Designing a minibinder against a Rhodobacterales Tat pathway signal sequence domain protein

The target is a Tat pathway signal sequence domain protein from Rhodobacterales.

Target sequence: MRAPRLRLACLATALGFGTLAGQALAQEAEEPASTALFVELNTLSPLEGGCRLTFMATNALGTDVEQLVLETVLMTTEGKVDRLTLFDLRELPANRPRVRQFDVSGLACDALGRVLINGIDTCTGEGLDREACSDRLDLSTRAGVEVIG

Starting binder: EKSVYLKVWYIKRINTYILDLEKDDDPGQIINQIIMTREELREYLSDPELREALIKLLEEDGDPEDVREYLKLVKEVFNGGSEYKKKKIKIR

The two are predicted to dock like this:
Amino acid sequence: MRAPRLRLACLATALGFGTLAGQALAQEAEEPASTALFVELNTLSPLEGGCRLTFMATNALGTDVEQLVLETVLMTTEGKVDRLTLFDLRELPANRPRVRQFDVSGLACDALGRVLINGIDTCTGEGLDREACSDRLDLSTRAGVEVIG
Amino acid sequence: EKSVYLKVWYIKRINTYILDLEKDDDPGQIINQIIMTREELREYLSDPELREALIKLLEEDGDPEDVREYLKLVKEVFNGGSEYKKKKIKIR
Repeated sequence: MRAPRLRLACLATALGFGTLAGQALAQEAEEPASTALFVELNTLSPLEGGCRLTFMATNALGTDVEQLVLETVLMTTEGKVDRLTLFDLRELPANRPRVRQFDVSGLACDALGRVLINGIDTCTGEGLDREACSDRLDLSTRAGVEVIG
Repeated sequence: EKSVYLKVWYIKRINTYILDLEKDDDPGQIINQIIMTREELREYLSDPELREALIKLLEEDGDPEDVREYLKLVKEVFNGGSEYKKKKIKIR
């Protein structure tokens, strides 16, 4: 259940003057390529002594991201914070999916319960800053471990 | 010409080493980063069995010879207090 906030931001835009009538339709059918920075936890791969987290990142912001660094909290299946770290997703060219992998030592994949994107440490690019990127961050998972933020 | 960048980055505020093997010839082909605490890295560097495990982890993406050179760089950062080292190695 991801990024309802980004969808709401589209609604907020429509809010300016309210109205109307066509709003339901404006279900934003023409929001075909949400202006979002999609970050999906795709796969967890067990490693000896750790876990490899594979992310798929798709930059649909309309401009290149020169660097994206996520401040990330890893939480155990028991709900405890395992650690705070940084995931450097590097450059994300507009509309080009990228695979980024992070091998976390000392944490087995089956002990990872949740990934919290605690904030954006860095987001650079033309017209970009941390707040602009944060407002459009769309998190998802298909790895069975929830990604929230 | 192919280049491999071996990076070690110590982020003091979160007490974390990031070990990064970056292949330079295809920006779409990336690259995992290995993330460990200073205490974890100390254990890996001081215990032969754990050091071999770290080498295996690094070799999934790198040439064994390059990995061994990289570990020397990591030891320099760990022992020397530097926050960042990068070394370019050409492969083939």

Every structure here, and every gain, loss or tie, is a computed estimate rather than a measurement.

1. What happens if the starting binder takes the swaps I11->L/N32->L/Y44->T? The mutant is about as good a predicted binder, and the start remains the incumbent. I11, on the binder's first strand, rested against target L86, whereas leucine only grazes V73, L84 and N118. N32, on the third strand, lay against target Q101 and hydrogen-bonded to D103, and its replacement finds no lasting partner. Position 44 makes no steady contact either way. The binder docks differently, so the tie says little about the original contacts.

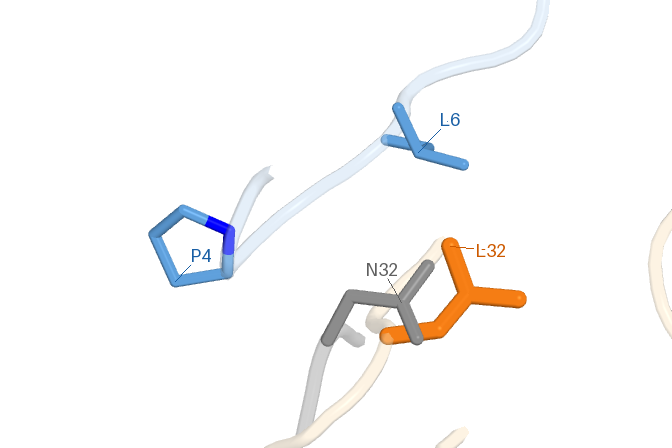
N32->L near target P4 and L6, with the old binder laid onto the new pose, the old side chain gray, the new one orange and target residues blue. Throughout, dashed lines are the polar contacts of just the one model drawn; only those that persist from model to model count as bonds in the text.

2. What about W9->R alone, on the first strand? This gives a better predicted binder and becomes the incumbent. Tryptophan only brushed target D88, while arginine forms a salt bridge with it, and binder I31 gains a backbone hydrogen bond to target V99. A positive side chain plausibly suits this acidic neighbor better than a bulky aromatic ring.

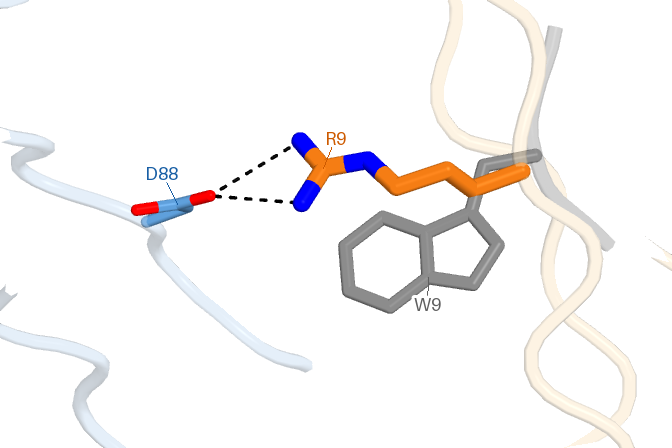
W9->R beside target D88.

3. Does the kind of positive residue matter, as in R9->K? The mutant is a comparable predicted binder, and R9 stays. The shorter lysine makes only glancing contact with target D88, and binder I31 loses its bond to V99. The earlier gain may therefore owe more to positive charge nearby, or to removing tryptophan, than to that particular salt bridge.

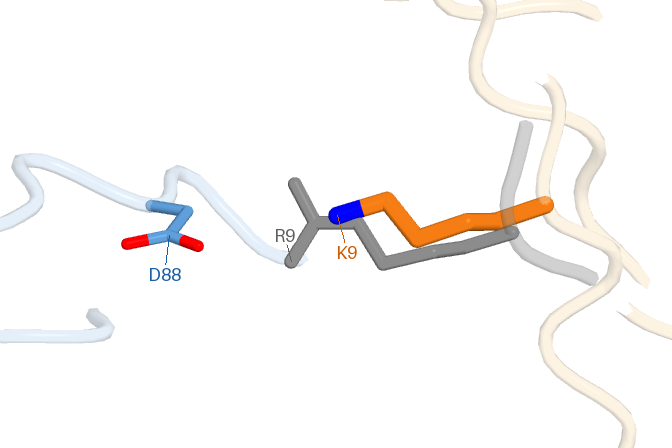
R9->K beside target D88.

4. How does I30->K/I31->L/I35->G fare, in and just before the third strand? It is a far poorer predicted binder, with no reliable placement on the target. Binder I30 had leaned on target V99 and Q101, I31 on R90 and R100, and I35 on F87 and F102. The backbones of I31 and I35 also paired with the target strand running from V99 to S105. Isoleucine favors strands, while glycine is flexible and offers no side chain to bury, so the swaps probably weaken both pairing and packing.

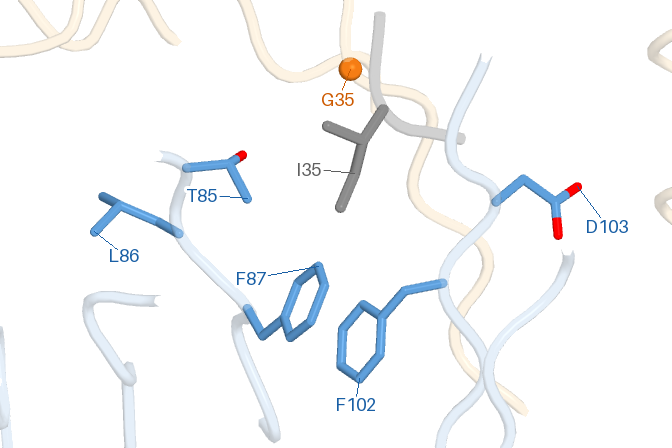
I35->G with target T85, L86, F87, F102 and D103.

5. What comes of K7->R/M36->L/A53->R? A better predicted binder results, and all three swaps pass into the new incumbent. On the first strand, K7 had no steady partner, but arginine bridges to target D88, despite lying near the positive R90. On the second helix, R53 reaches target E48, packing and forming a salt bridge where alanine made no lasting contact. Position 36 still just skims target S105. The new charge pairs may outweigh the loss of binder E22's bridge to R90, Q29's hydrogen bond to R100 and I31's to V99, though no single swap can take the credit.

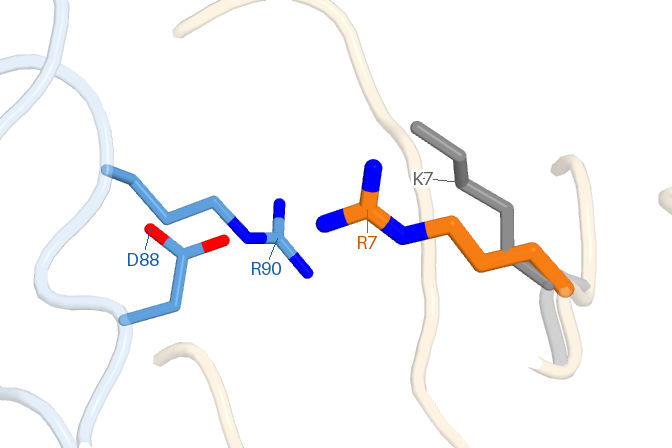
K7->R with target D88 and R90.

6. Where does Q29->W/Q33->L/R53->Y lead? It leads to a much poorer predicted binder that has no dependable docking position. Binder Q29, in a loop, hardly met target V99 and R100. Q33 sat centrally in the third strand, pairing with target Q101 and D103, packing against F102 and hydrogen-bonding to the backbone of D88. Leucine cannot make that side-chain bond, and tyrosine cannot replace R53's salt bridge to target E48. Either loss, or tryptophan's bulk, could contribute.

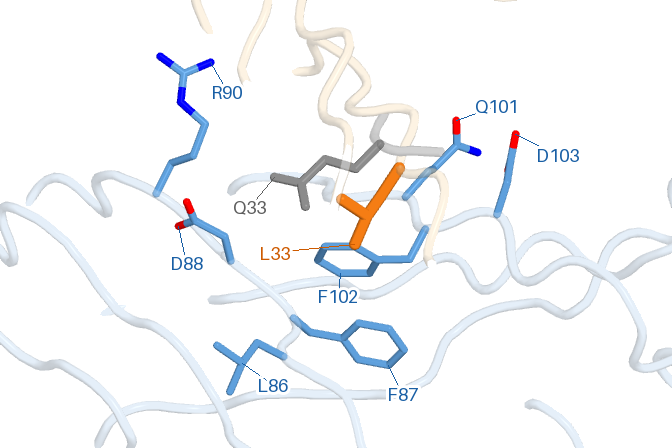
Q33->L among target L86, F87, D88, R90, Q101, F102 and D103.

7. And R7->K/E22->L/P27->E? The predicted binder is far poorer. In the binder's loop, L22 now packs against target R90, and E27 bridges to R96, where the old residues made only faint contacts. However, K7 gives up the bridge to target D88, and binder D20 loses its bridge to R90. The new loop contacts apparently cannot compensate, and removing proline may also loosen the loop.

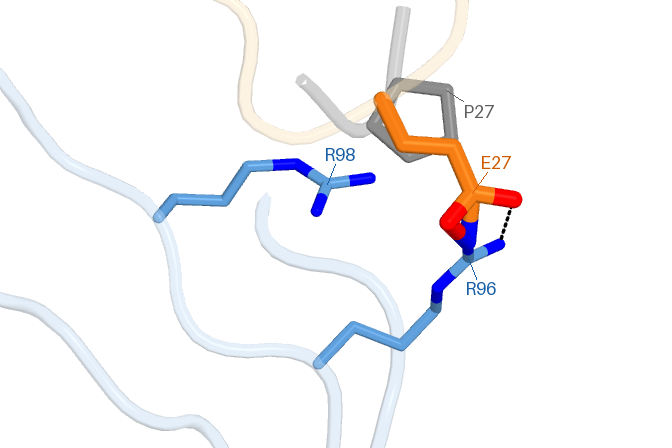
P27->E with target R96 and R98.

8. What does D20->V/Q33->F/I35->L do across the second and third strands? It makes a much poorer predicted binder, and no convincing complex emerges. Valine removes the charge that paired binder D20 with target R90. Positions 33 and 35 both paired with the target's backbone and packed against its F102, so a large ring and a differently branched side chain may fit badly there. Hydrophobic character alone does not appear to be enough.

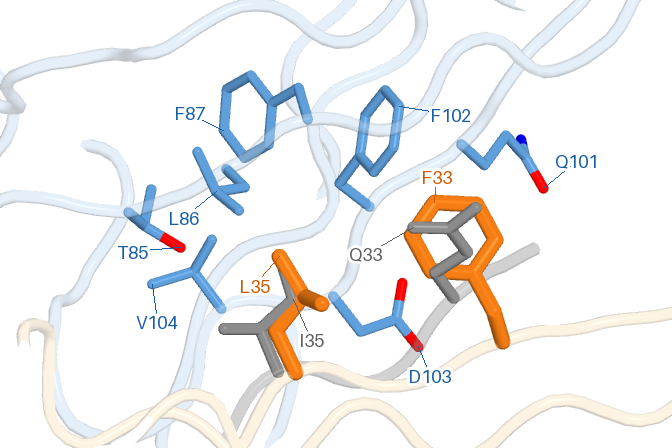
Q33->F/I35->L laid onto the earlier design's pose, with target T85, L86, F87, Q101, F102, D103 and V104.

9. How about I11->V/R13->Q/E40->R? This mutant is a far poorer predicted binder and cannot be placed with confidence. Valine shortens the side chain that covered target L86. Neutral glutamine cannot keep the salt bridges from the binder's loop residue R13 to target E71 and D121. E40, on the first helix, lay against target S105, and arginine there would put positive charge near target R83. Each is a plausible cost.

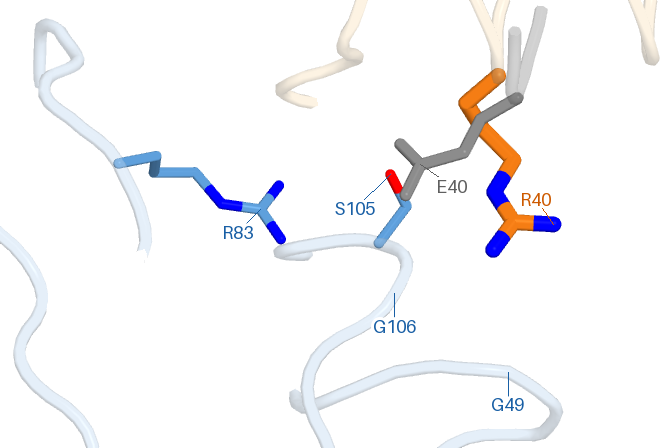
E40->R near target G49, R83, S105 and G106.

10. What follows from D25->H/P27->D/L36->Y? The result is a much poorer predicted binder. The binder's loop residues D25 and P27 only skimmed target E91 and R98, respectively; H25 has no steady partner, and D27 grazes E91. At the end of the third strand, Y36 packs against target S105 more fully than leucine did. These small changes explain little, but binder D20 again loses its bridge to target R90, perhaps because the loop shifts.

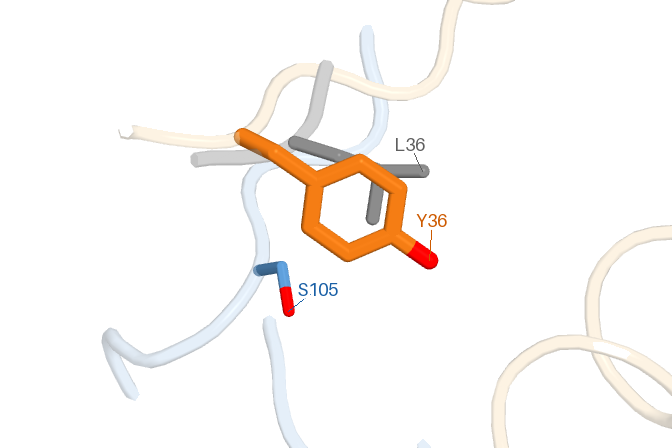
L36->Y beside target S105.

11. What is the effect of D25->F/P27->A/Q33->E? It yields a poorer predicted binder. Positions 25 and 27 lose their faint contacts, while binder Q29 regains a hydrogen bond to target R100. E33 keeps the strand pairing and the packing on target F102, but trades the hydrogen bond to D88's backbone for a negative charge near that acidic residue. Repulsion is a reasonable suspect, although the loop swaps may share the blame.

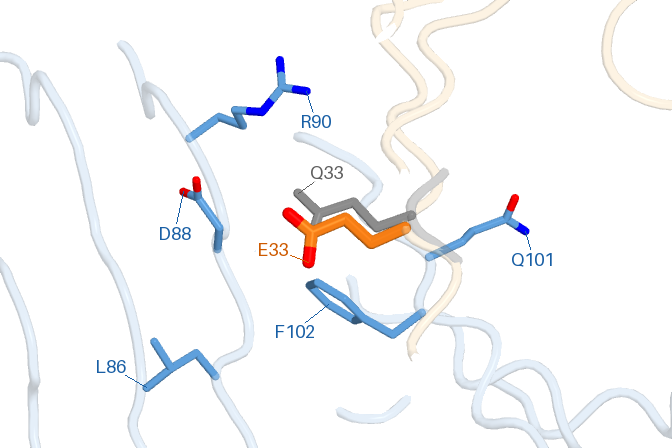
Q33->E with target L86, D88, R90, Q101 and F102.

12. What should we expect of Q33->T/D61->L/Y70->F? This is a better predicted binder, and it becomes the incumbent with all three swaps. T33 preserves the pairing with target Q101 and D103 and the packing on F102, so the lost hydrogen bond to D88 seems dispensable. Threonine is small, uncharged and favors strands, which may suit this site. Helix positions 61 and 70 have no steady target contact before or after, yet binder Y44 gains a hydrogen bond to target S105, and E60 a salt bridge to R52. The helices may have settled differently, but which swap is responsible is unknown.

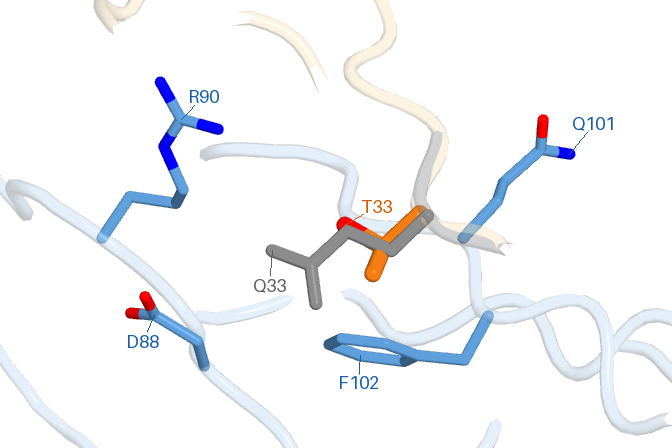
Q33->T with target D88, R90, Q101 and F102.

13. What if one charge is reversed, with R7->E? The mutant is a far poorer predicted binder. Arginine bridged to target D88 while sitting near R90, and glutamate bridges to R90 instead. Binder L21 loses its backbone hydrogen bond to R90, Y44 loses its bond to S105, and D20 no longer sits close to D88. This lone swap suggests that position 7 serves better paired with D88, and that salt bridges are not interchangeable.

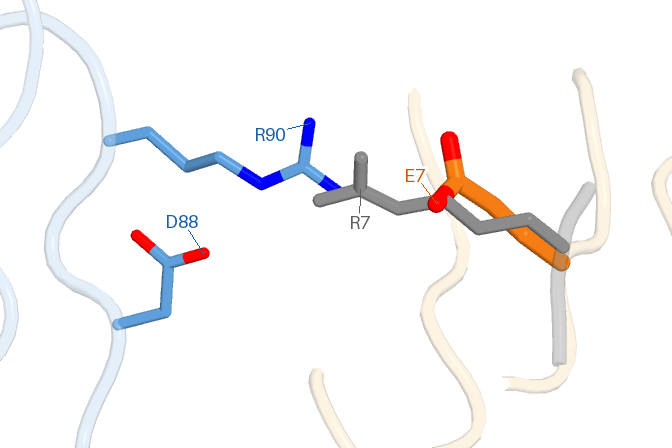
R7->E with target D88 and R90.

14. How does I11->V/E22->L/E60->L turn out? It is a much poorer predicted binder, with no trustworthy pose. In the incumbent, I11 covers target L86, E22 makes a backbone hydrogen bond to R90, and E60 bridges to R52. The swaps trim that packing and remove two acidic side chains from near target arginines. V11 and L22 each appeared in an earlier steep decline, but neither has been tested alone.

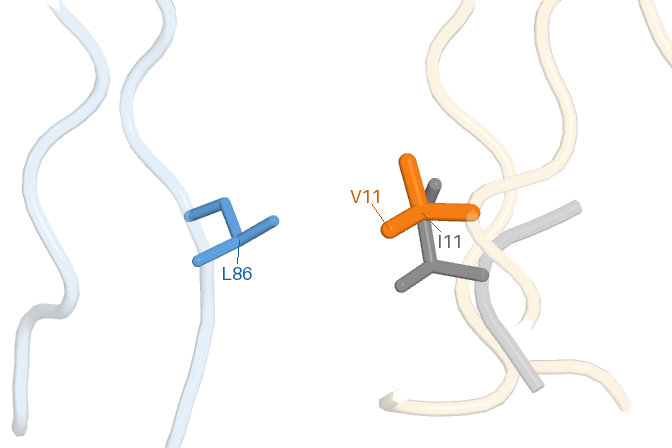
I11->V beside target L86.

15. What does L21->H/L36->T/E40->N bring? It brings a poorer predicted binder. On the second strand, H21 keeps the backbone bond to target R90. T36 now hydrogen-bonds to target S105, and N40 bonds to that residue's backbone. In exchange, binder E40's salt bridge to target R83 and Y44's bond to S105 disappear. The new neutral bonds seem not to repay those losses.

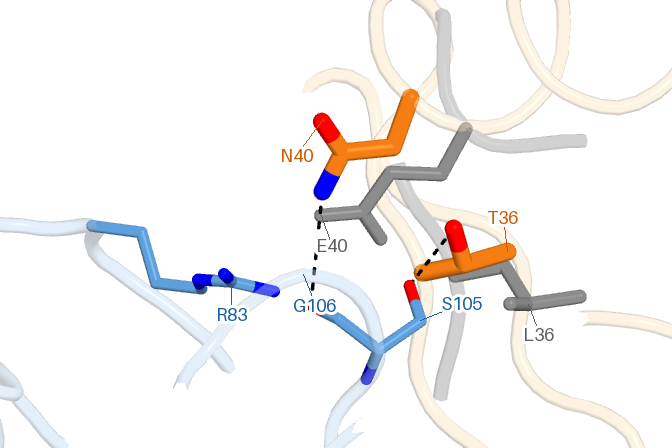
E40->N/L36->T with target R83, S105 and G106.

16. And what of D20->W/E22->Y/I34->N? The predicted binder is far poorer, and its position on the target is unresolved. Binder D20 had bridged to target R90, despite lying near the like-charged D88, and E22 bonded to R90 through the backbone. Large aromatics remove the negative charge there and may crowd the site. Asparagine also replaces I34, which packed against target D103, with a residue less suited to a strand.

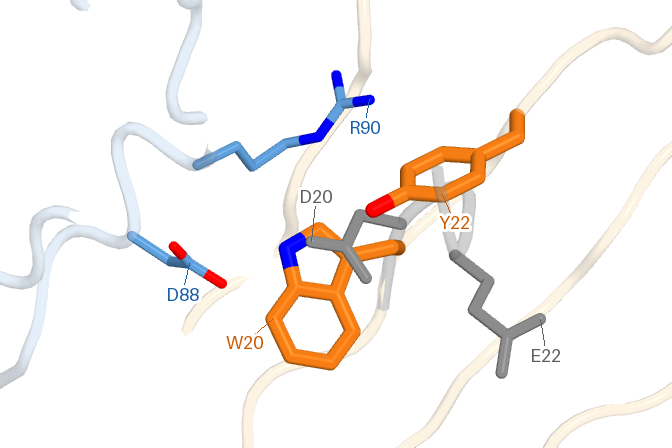
D20->W/E22->Y with target D88 and R90.

The best design overall is mutant 12, a far better predicted binder than the start, with a confidently modelled interface. It carries K7->R/W9->R/Q33->T/M36->L/A53->R/D61->L/Y70->F.

Final binder: EKSVYLRVRYIKRINTYILDLEKDDDPGQIINTIILTREELREYLSDPELRERLIKLLEELGDPEDVREFLKLVKEVFNGGSEYKKKKIKIR

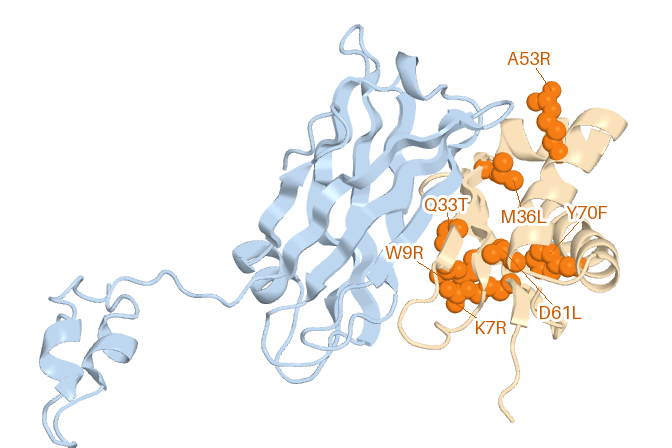
The final complex, with the target pale blue, the binder pale orange and side chains that differ from the start as orange spheres.

What does this target want from a binder? The predictions favor a strand, binder positions 31 to 35, paired with the target's backbone from V99 to S105. They favor isoleucines along and just before it, with I35 against target F87 and F102, and a small neutral threonine at 33. Binder I11 and I14 add hydrophobic cover over target L84 to L86.

Around this core, the predictions favor matched charges: arginine at binder 7 and a positive residue at 9 for target D88, R13 for target E71 and D121, and R53 for target E48. Acidic side chains at binder 20, 40 and 60 meet target R90, R83 and R52, respectively.

They disfavor an acid at binder 7 most directly. On the weaker evidence of combined swaps, they also disfavor glycine or leucine at 35, bulky or acidic replacements at 33, loss of D20 or P27, and giving up established salt bridges for new contacts at the rim.